Recognizing the helical face of a bacterial Dabb family protein

A patch of small nonpolar side chains bordered by charges poses a double problem: a binder must cover the patch closely enough to displace water, yet leave no charged group buried without a partner. On this Dabb family protein, two helices present such a surface, with alanine, valine and leucine set among glutamate, histidine and aspartate. The binder is a helical miniprotein of 88 residues.

Target sequence: MPIRHLVLLKFKPEVSAQQQAELEHAFCALQDAIADVISLEWGRNNSPEGLVKGFTHCFNLTFADDTGRARYLPHPVHQAFVAQLKPALDDVLVFDYTV

Starting binder: SEEERNELGLTLYLMAAAFLELAEAAYARYQRLKDNPRVGPERREIASMVIKIARDAIEKYEASGYYDERDLAELQRGLAELERRLAQ

A model of the two together, with the target as the first chain:
Amino acid sequence: MPIRHLVLLKFKPEVSAQQQAELEHAFCALQDAIADVISLEWGRNNSPEGLVKGFTHCFNLTFADDTGRARYLPHPVHQAFVAQLKPALDDVLVFDYTV
Amino acid sequence: SEEERNELGLTLYLMAAAFLELAEAAYARYQRLKDNPRVGPERREIASMVIKIARDAIEKYEASGYYDERDLAELQRGLAELERRLAQ
Repeated sequence: MPIRHLVLLKFKPEVSAQQQAELEHAFCALQDAIADVISLEWGRNNSPEGLVKGFTHCFNLTFADDTGRARYLPHPVHQAFVAQLKPALDDVLVFDYTV
Repeated sequence: SEEERNELGLTLYLMAAAFLELAEAAYARYQRLKDNPRVGPERREIASMVIKIARDAIEKYEASGYYDERDLAELQRGLAELERRLAQ
């Protein structure tokens, strides 16, 4: 059963546009390095309703099943990316569901 | 301490190796798509940014002073090759 893995990011105010672009590009590249990531799409929050709560980015990854996600989470490339991303964030929200 | 410095060296190596692997994958994706005018430029930009991240990680590993010489040379060689190919 496919799994959707949604990651919403709130960056610290001192994180520059250049730093955000580097992290965006690195996140996008994870699908190229980690075969368990079947697809990745992302976008900047453009909701007009005033309910964004400072979350500016959403990344939506797809895994074929629980086993694919279980391999992805400890993957060295994913771990290195998290180590780079986490200090740049004020908050992160992760929402996983089965399709 | 000596143990803390050795652990730092290993951590920096693993970070550099991981980002070099990511850069290699991003470059390979760009190579497959480079002739598509809608996505080729975007894929080149992604590869360029990830190569920069890999360079920064390798430089931190080197600057730490706690590196294996063969491991560092291998990382630097891999990075230099990617930078050369992207410049073409």

All structures and outcomes described here are computed, and none has been measured in an experiment. Each mutant is compared with its parent, the best design up to that point.

The first mutant carries A18G, in the binder's first helix, where the alanine rests against target V77. The mutation is predicted to impair binding, and it is dropped. Glycine only grazes target V77 and A80, while binder M15 shifts from target A80 to Q84. Losing a methyl group probably costs some packing here, and glycine also tends to make a helix less stable.

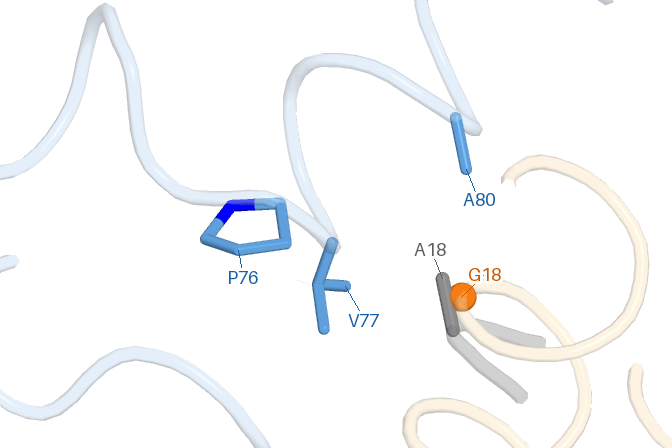
A18G is shown near target P76, V77 and A80, with the old side chain in gray, the new one in orange and target residues in blue. Each close-up shows one of several predicted models, with close polar atoms joined by dashes; the description keeps to bonds found in a majority of the models.

The next mutant combines L22M in the first helix with E45M and D56N in the second. Binder L22 sits among target A26, A29, L30 and V77, binder E45 lies against target H25, and binder D56 has no lasting contact. Computed binding goes down sharply, so the parent stays. Binder M22 trades target L30 for A33, M45 still meets H25, and N56 remains out of contact. Methionine may fit the hollow less well than branched leucine, but the three mutations cannot be judged separately.

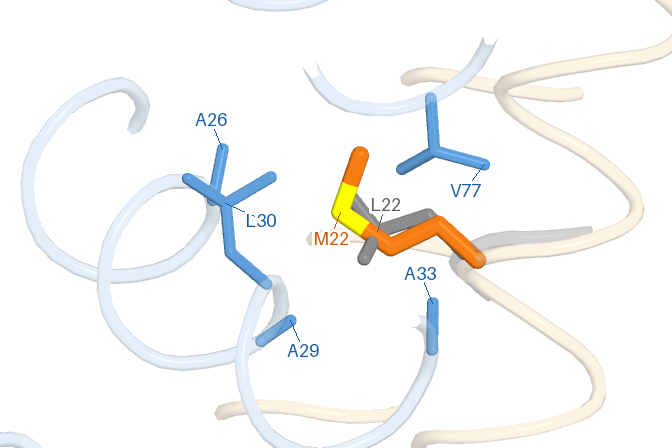
L22M is shown with target A26, A29, L30, A33 and V77.

F19L replaces a binder ring that covers target A80, F81 and Q84. Predicted binding is essentially unchanged, and the mutation is not kept. Leucine retains A80 and Q84 but does not reach F81. Binder V50 and I53 gain contacts with target A26 and Q84, respectively, while binder M15 loses A80. These shifts may offset one another, and the aromatic contact appears dispensable.

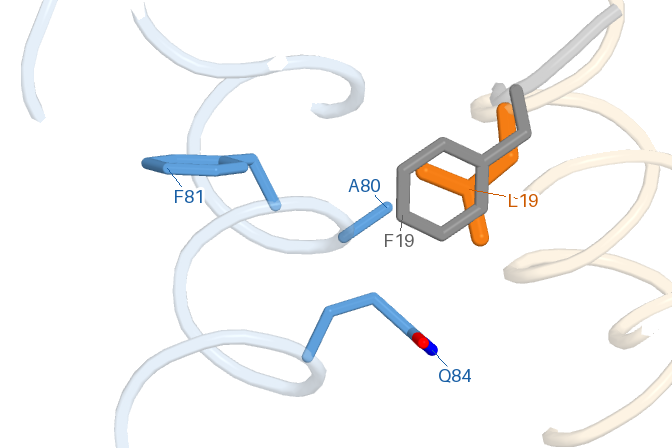
F19L is shown with target A80, F81 and Q84.

In the binder's second helix, I46R changes an isoleucine that packs only against target H25. This mutant is predicted to bind more tightly and becomes the parent. The arginine lies along target H25, C28 and A29 and forms a salt bridge with D32. Its shape seems to suit the rim of the site, offering a hydrocarbon stem to the helix surface and a positive tip to the carboxylate.

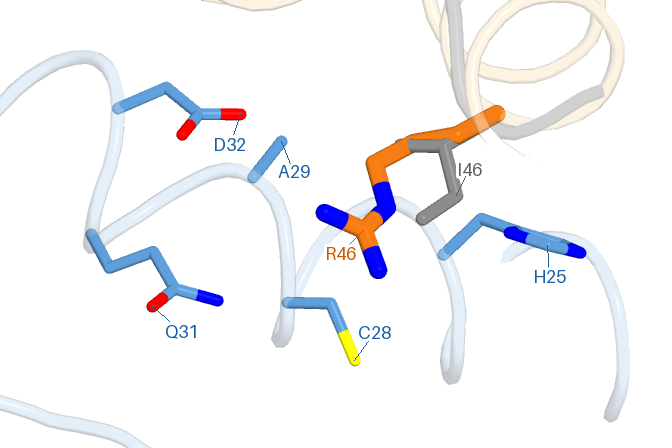
I46R is shown with target H25, C28, A29, Q31 and D32.

A25L enlarges a binder alanine in the first helix that faces target D32 and A33. The change is computed to be unfavorable and is set aside. Leucine touches the same two residues, but binder E21 loses target V77, binder L22 loses target A26, and the salt bridge from binder R46 to D32 breaks. The added bulk seems to disturb its neighbors without finding a new partner.

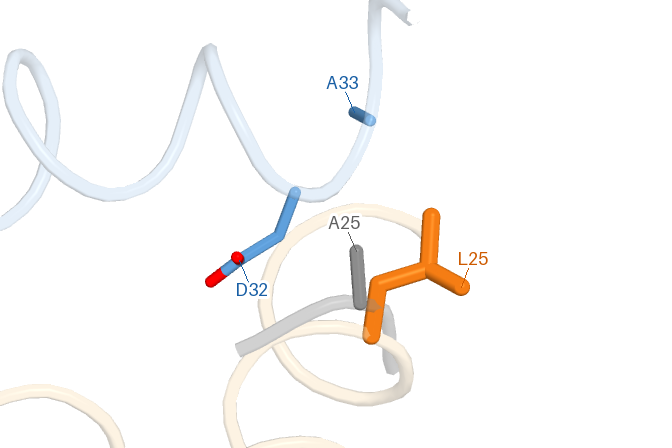
A25L is shown with target D32 and A33.

A25T puts a smaller, polar replacement in place of that same alanine against target D32 and A33. Computed binding goes down, and alanine stays. Threonine keeps both contacts, yet binder R46 again loses its salt bridge. In this parent, even modest growth at position 25 may interfere with the arrangement around D32.

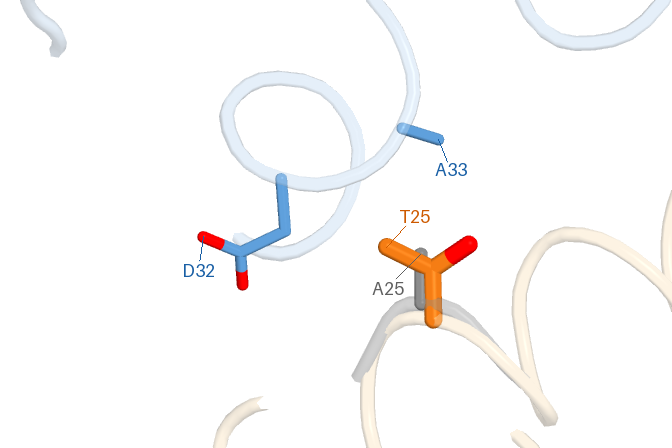
A25T is shown with target D32 and A33.

One position along, A26Q alters a binder alanine that just brushes target A29 and D32. The mutation is predicted to impair binding severely and is discarded. Glutamine packs against A29 and forms hydrogen bonds to its backbone and to D32, but binder M15 loses target A80 and binder L22 loses target A26. New hydrogen bonds need not be a net gain: they replace bonds to water, and accommodating the amide may disturb the nonpolar fit.

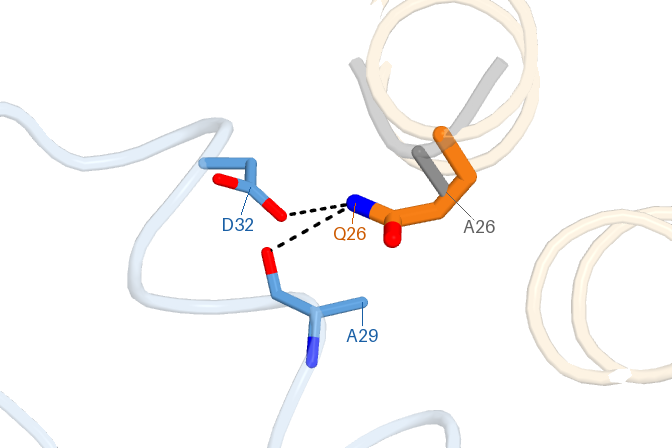
A26Q is shown with target A29 and D32.

R46K keeps the positive charge of the binder arginine that spans target H25, C28 and A29 and pairs with D32. The mutant is predicted to bind much more weakly, so arginine is retained. Lysine touches only H25 and makes no salt bridge. Charge alone is evidently not enough, and the longer reach and flat guanidinium group of arginine probably matter.

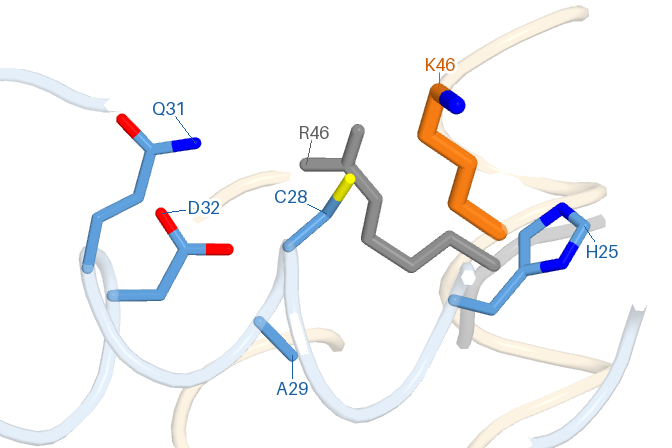
R46K is shown with target H25, C28, A29, Q31 and D32.

Another mutant joins L22M, R46I and M49F. In the parent, binder L22 fills the hollow formed by target A26, A29, L30 and V77, binder R46 extends from target H25 to D32, and binder M49 covers target A21, E22 and H25. The combination is computed to be strongly unfavorable and is not adopted. Binder M22 keeps the leucine's partners and adds target A33, but I46 retains only H25, and F49 loses A21. Undoing the earlier arginine gain likely contributes, though the other two mutations may share the cost.

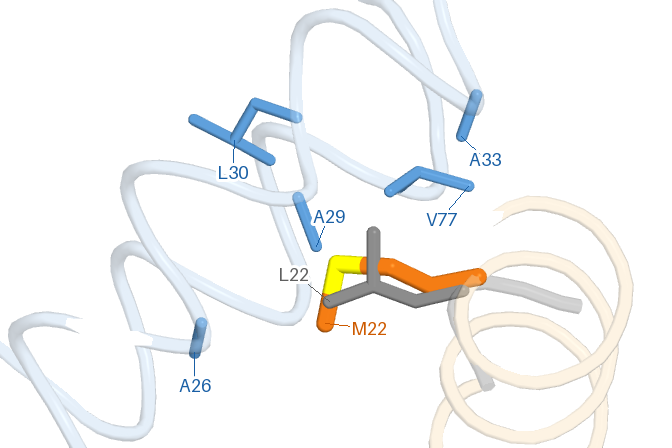
L22M is shown with target A26, A29, L30, A33 and V77.

V50R, in the binder's second helix, replaces a valine that lightly touches target H25, A26 and A29. Computed binding falls steeply, and the parent is unchanged. The mutant has no reliably predicted placement on the target, so its contacts cannot be described. Plausibly, a long charged side chain finds neither room nor a partner over these alanines.

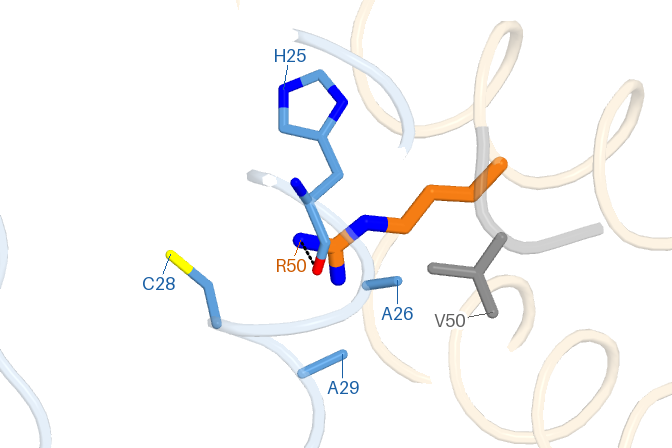
V50R is shown with target H25, A26, C28 and A29.

A18P revisits binder A18, which in the current parent makes only glancing contact with target P76, V77 and A80. Computed binding holds about level, and the mutation is not carried forward. Proline packs against all three residues, and binder M15 and V50 gain target Q84 and A26, respectively. The extra packing may be offset by the strain that proline usually brings to a helix.

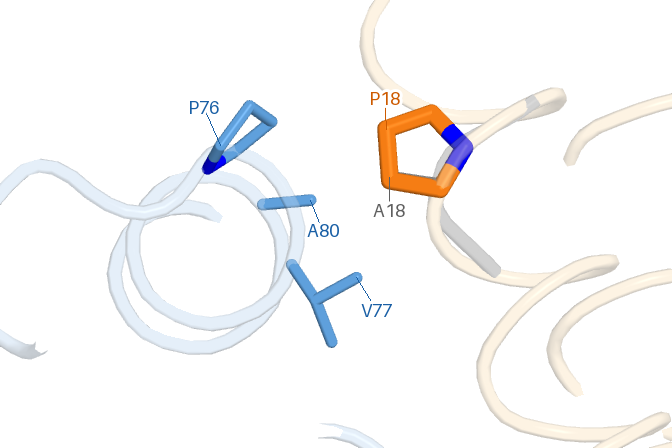
A18P is shown with target P76, V77 and A80.

M15R introduces a charge in the first helix, where the binder methionine lies over target A80 and A83. This mutant is predicted to bind more weakly and is passed over. Arginine hardly touches either alanine. It likely gives up the packing while placing a large cation beside a surface with no complementary charge.

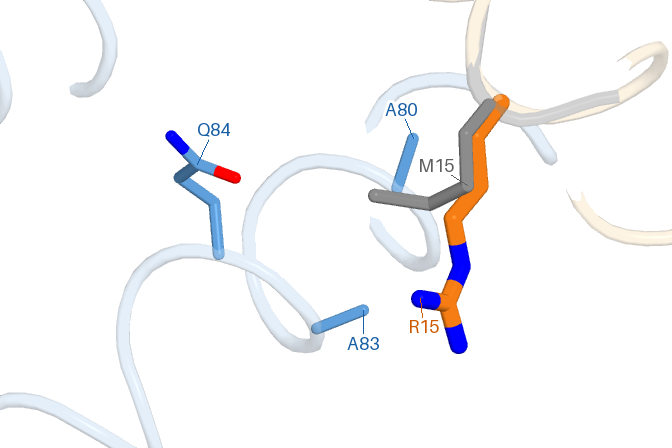
M15R is shown with target A80, A83 and Q84.

M15N, A18G and F19L together remodel this end of the first helix. Binder M15 covers target A80 and A83, binder A18 skims target P76, V77 and A80, and binder F19 meets target A80, F81 and Q84. The set is predicted to improve binding, and the mutant becomes the parent. N15 and G18 make only faint contact, and L19 keeps A80 and Q84. In the second helix, binder V50 gains target A26, I53 gains target Q84, and R46 exchanges its D32 salt bridge for a hydrogen bond to target H25.

Smaller side chains on the first helix may let the second settle more closely. No single mutation can take the credit: in the starting design, A18G alone is computed to be unfavorable and F19L neutral, and M15N is never tested by itself.

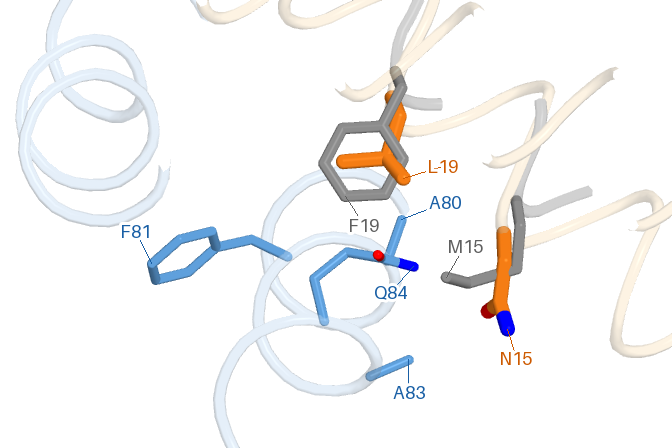
F19L and M15N are shown with target A80, F81, A83 and Q84.

L22S substitutes a small polar residue for the binder leucine nestled among target A26, A29, L30 and V77. The mutation is computed to be highly unfavorable, and leucine stays. No dependable bound arrangement emerges for the mutant. Serine would presumably leave the hollow unfilled and bring a hydroxyl into nonpolar surroundings.

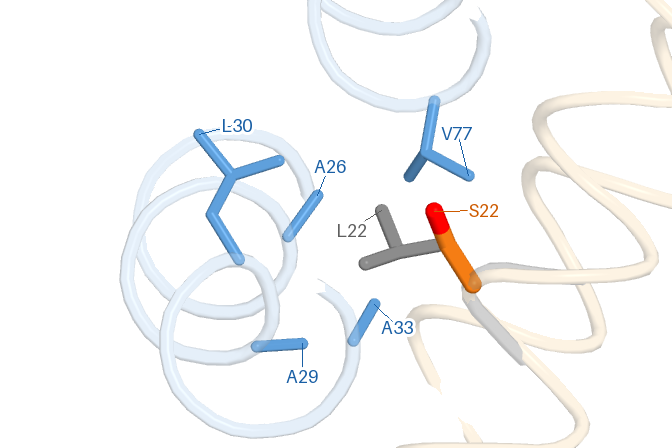
L22S, laid onto the parent's pose, is shown with target A26, A29, L30, A33 and V77.

A further mutant carries N6R, Y27F and M49L. Binder N6 and Y27 make no persistent contact with the target, while binder M49 rests on target A21, E22 and H25. Predicted binding scarcely moves, and the parent is kept. R6 and F27 also stay clear of the target, and L49 holds E22 and H25 but loses A21. That peripheral contact appears to contribute little.

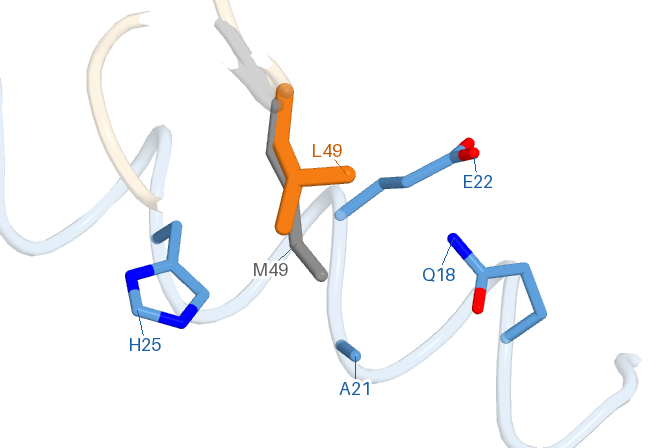
M49L is shown with target Q18, A21, E22 and H25.

A25I, E45K and M49A change both helices. Binder A25 faces target D32 and A33, binder E45 grazes target H25, and binder M49 spans target A21, E22 and H25. The combination is computed to be roughly neutral and does not replace the parent. I25 and K45 keep their predecessors' contacts, and A49 still meets E22 and H25. Binder I53 gains target L23, while binder L22 loses target A26 and R46 loses its hydrogen bond. The contacts do not explain why a larger residue at position 25 is tolerated here; the altered parent or the accompanying mutations may compensate.

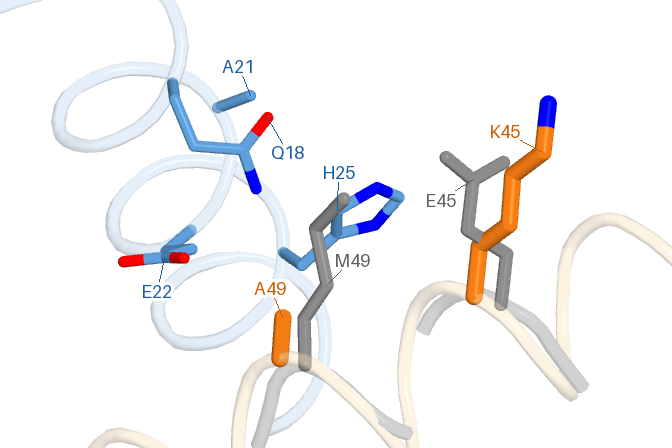
M49A and E45K are shown with target Q18, A21, E22 and H25.

The best design overall carries I46R together with M15N, A18G and F19L. It is predicted to bind much more tightly than the starting design, with a confidently modelled interface.

Final binder: SEEERNELGLTLYLNAAGLLELAEAAYARYQRLKDNPRVGPERRERASMVIKIARDAIEKYEASGYYDERDLAELQRGLAELERRLAQ

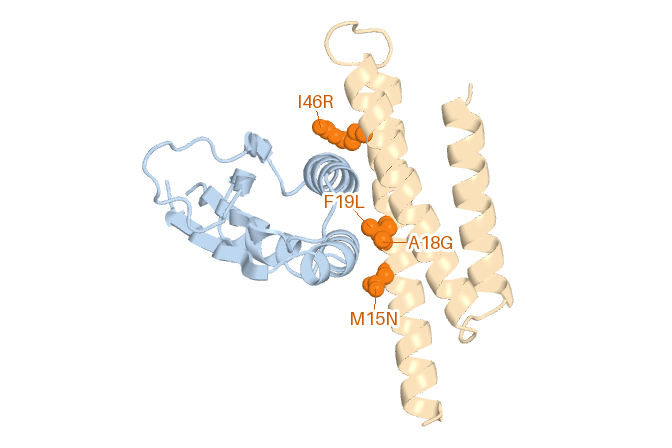
The final complex is shown with the target in pale blue, the binder in pale orange and side chains that differ from the start as orange spheres.

For this target, the predictions favor a nonpolar center with long polar side chains at the rim. Leucine at binder position 22 fills the hollow among target A26, A29, L30 and V77, supported by a compact valine at 50. Arginine at binder position 46 lies along target H25, C28 and A29, and is preferred to lysine or isoleucine, although its polar partner varies. Binder R29 and K52 pair with target D32 and E22, respectively, while binder E21 packs on target V77 and binder I53 on target E22 and Q84; these four positions are untested by mutation.

The predictions also favor alanine at binder positions 25 and 26, and the smaller trio N15, G18 and L19 taken as a set. Binder position 49 appears to accept leucine or alanine, at least in the combinations tried. The changes to avoid are serine at binder position 22, glutamine at 26, arginine at 15 or 50, and leucine or threonine at 25.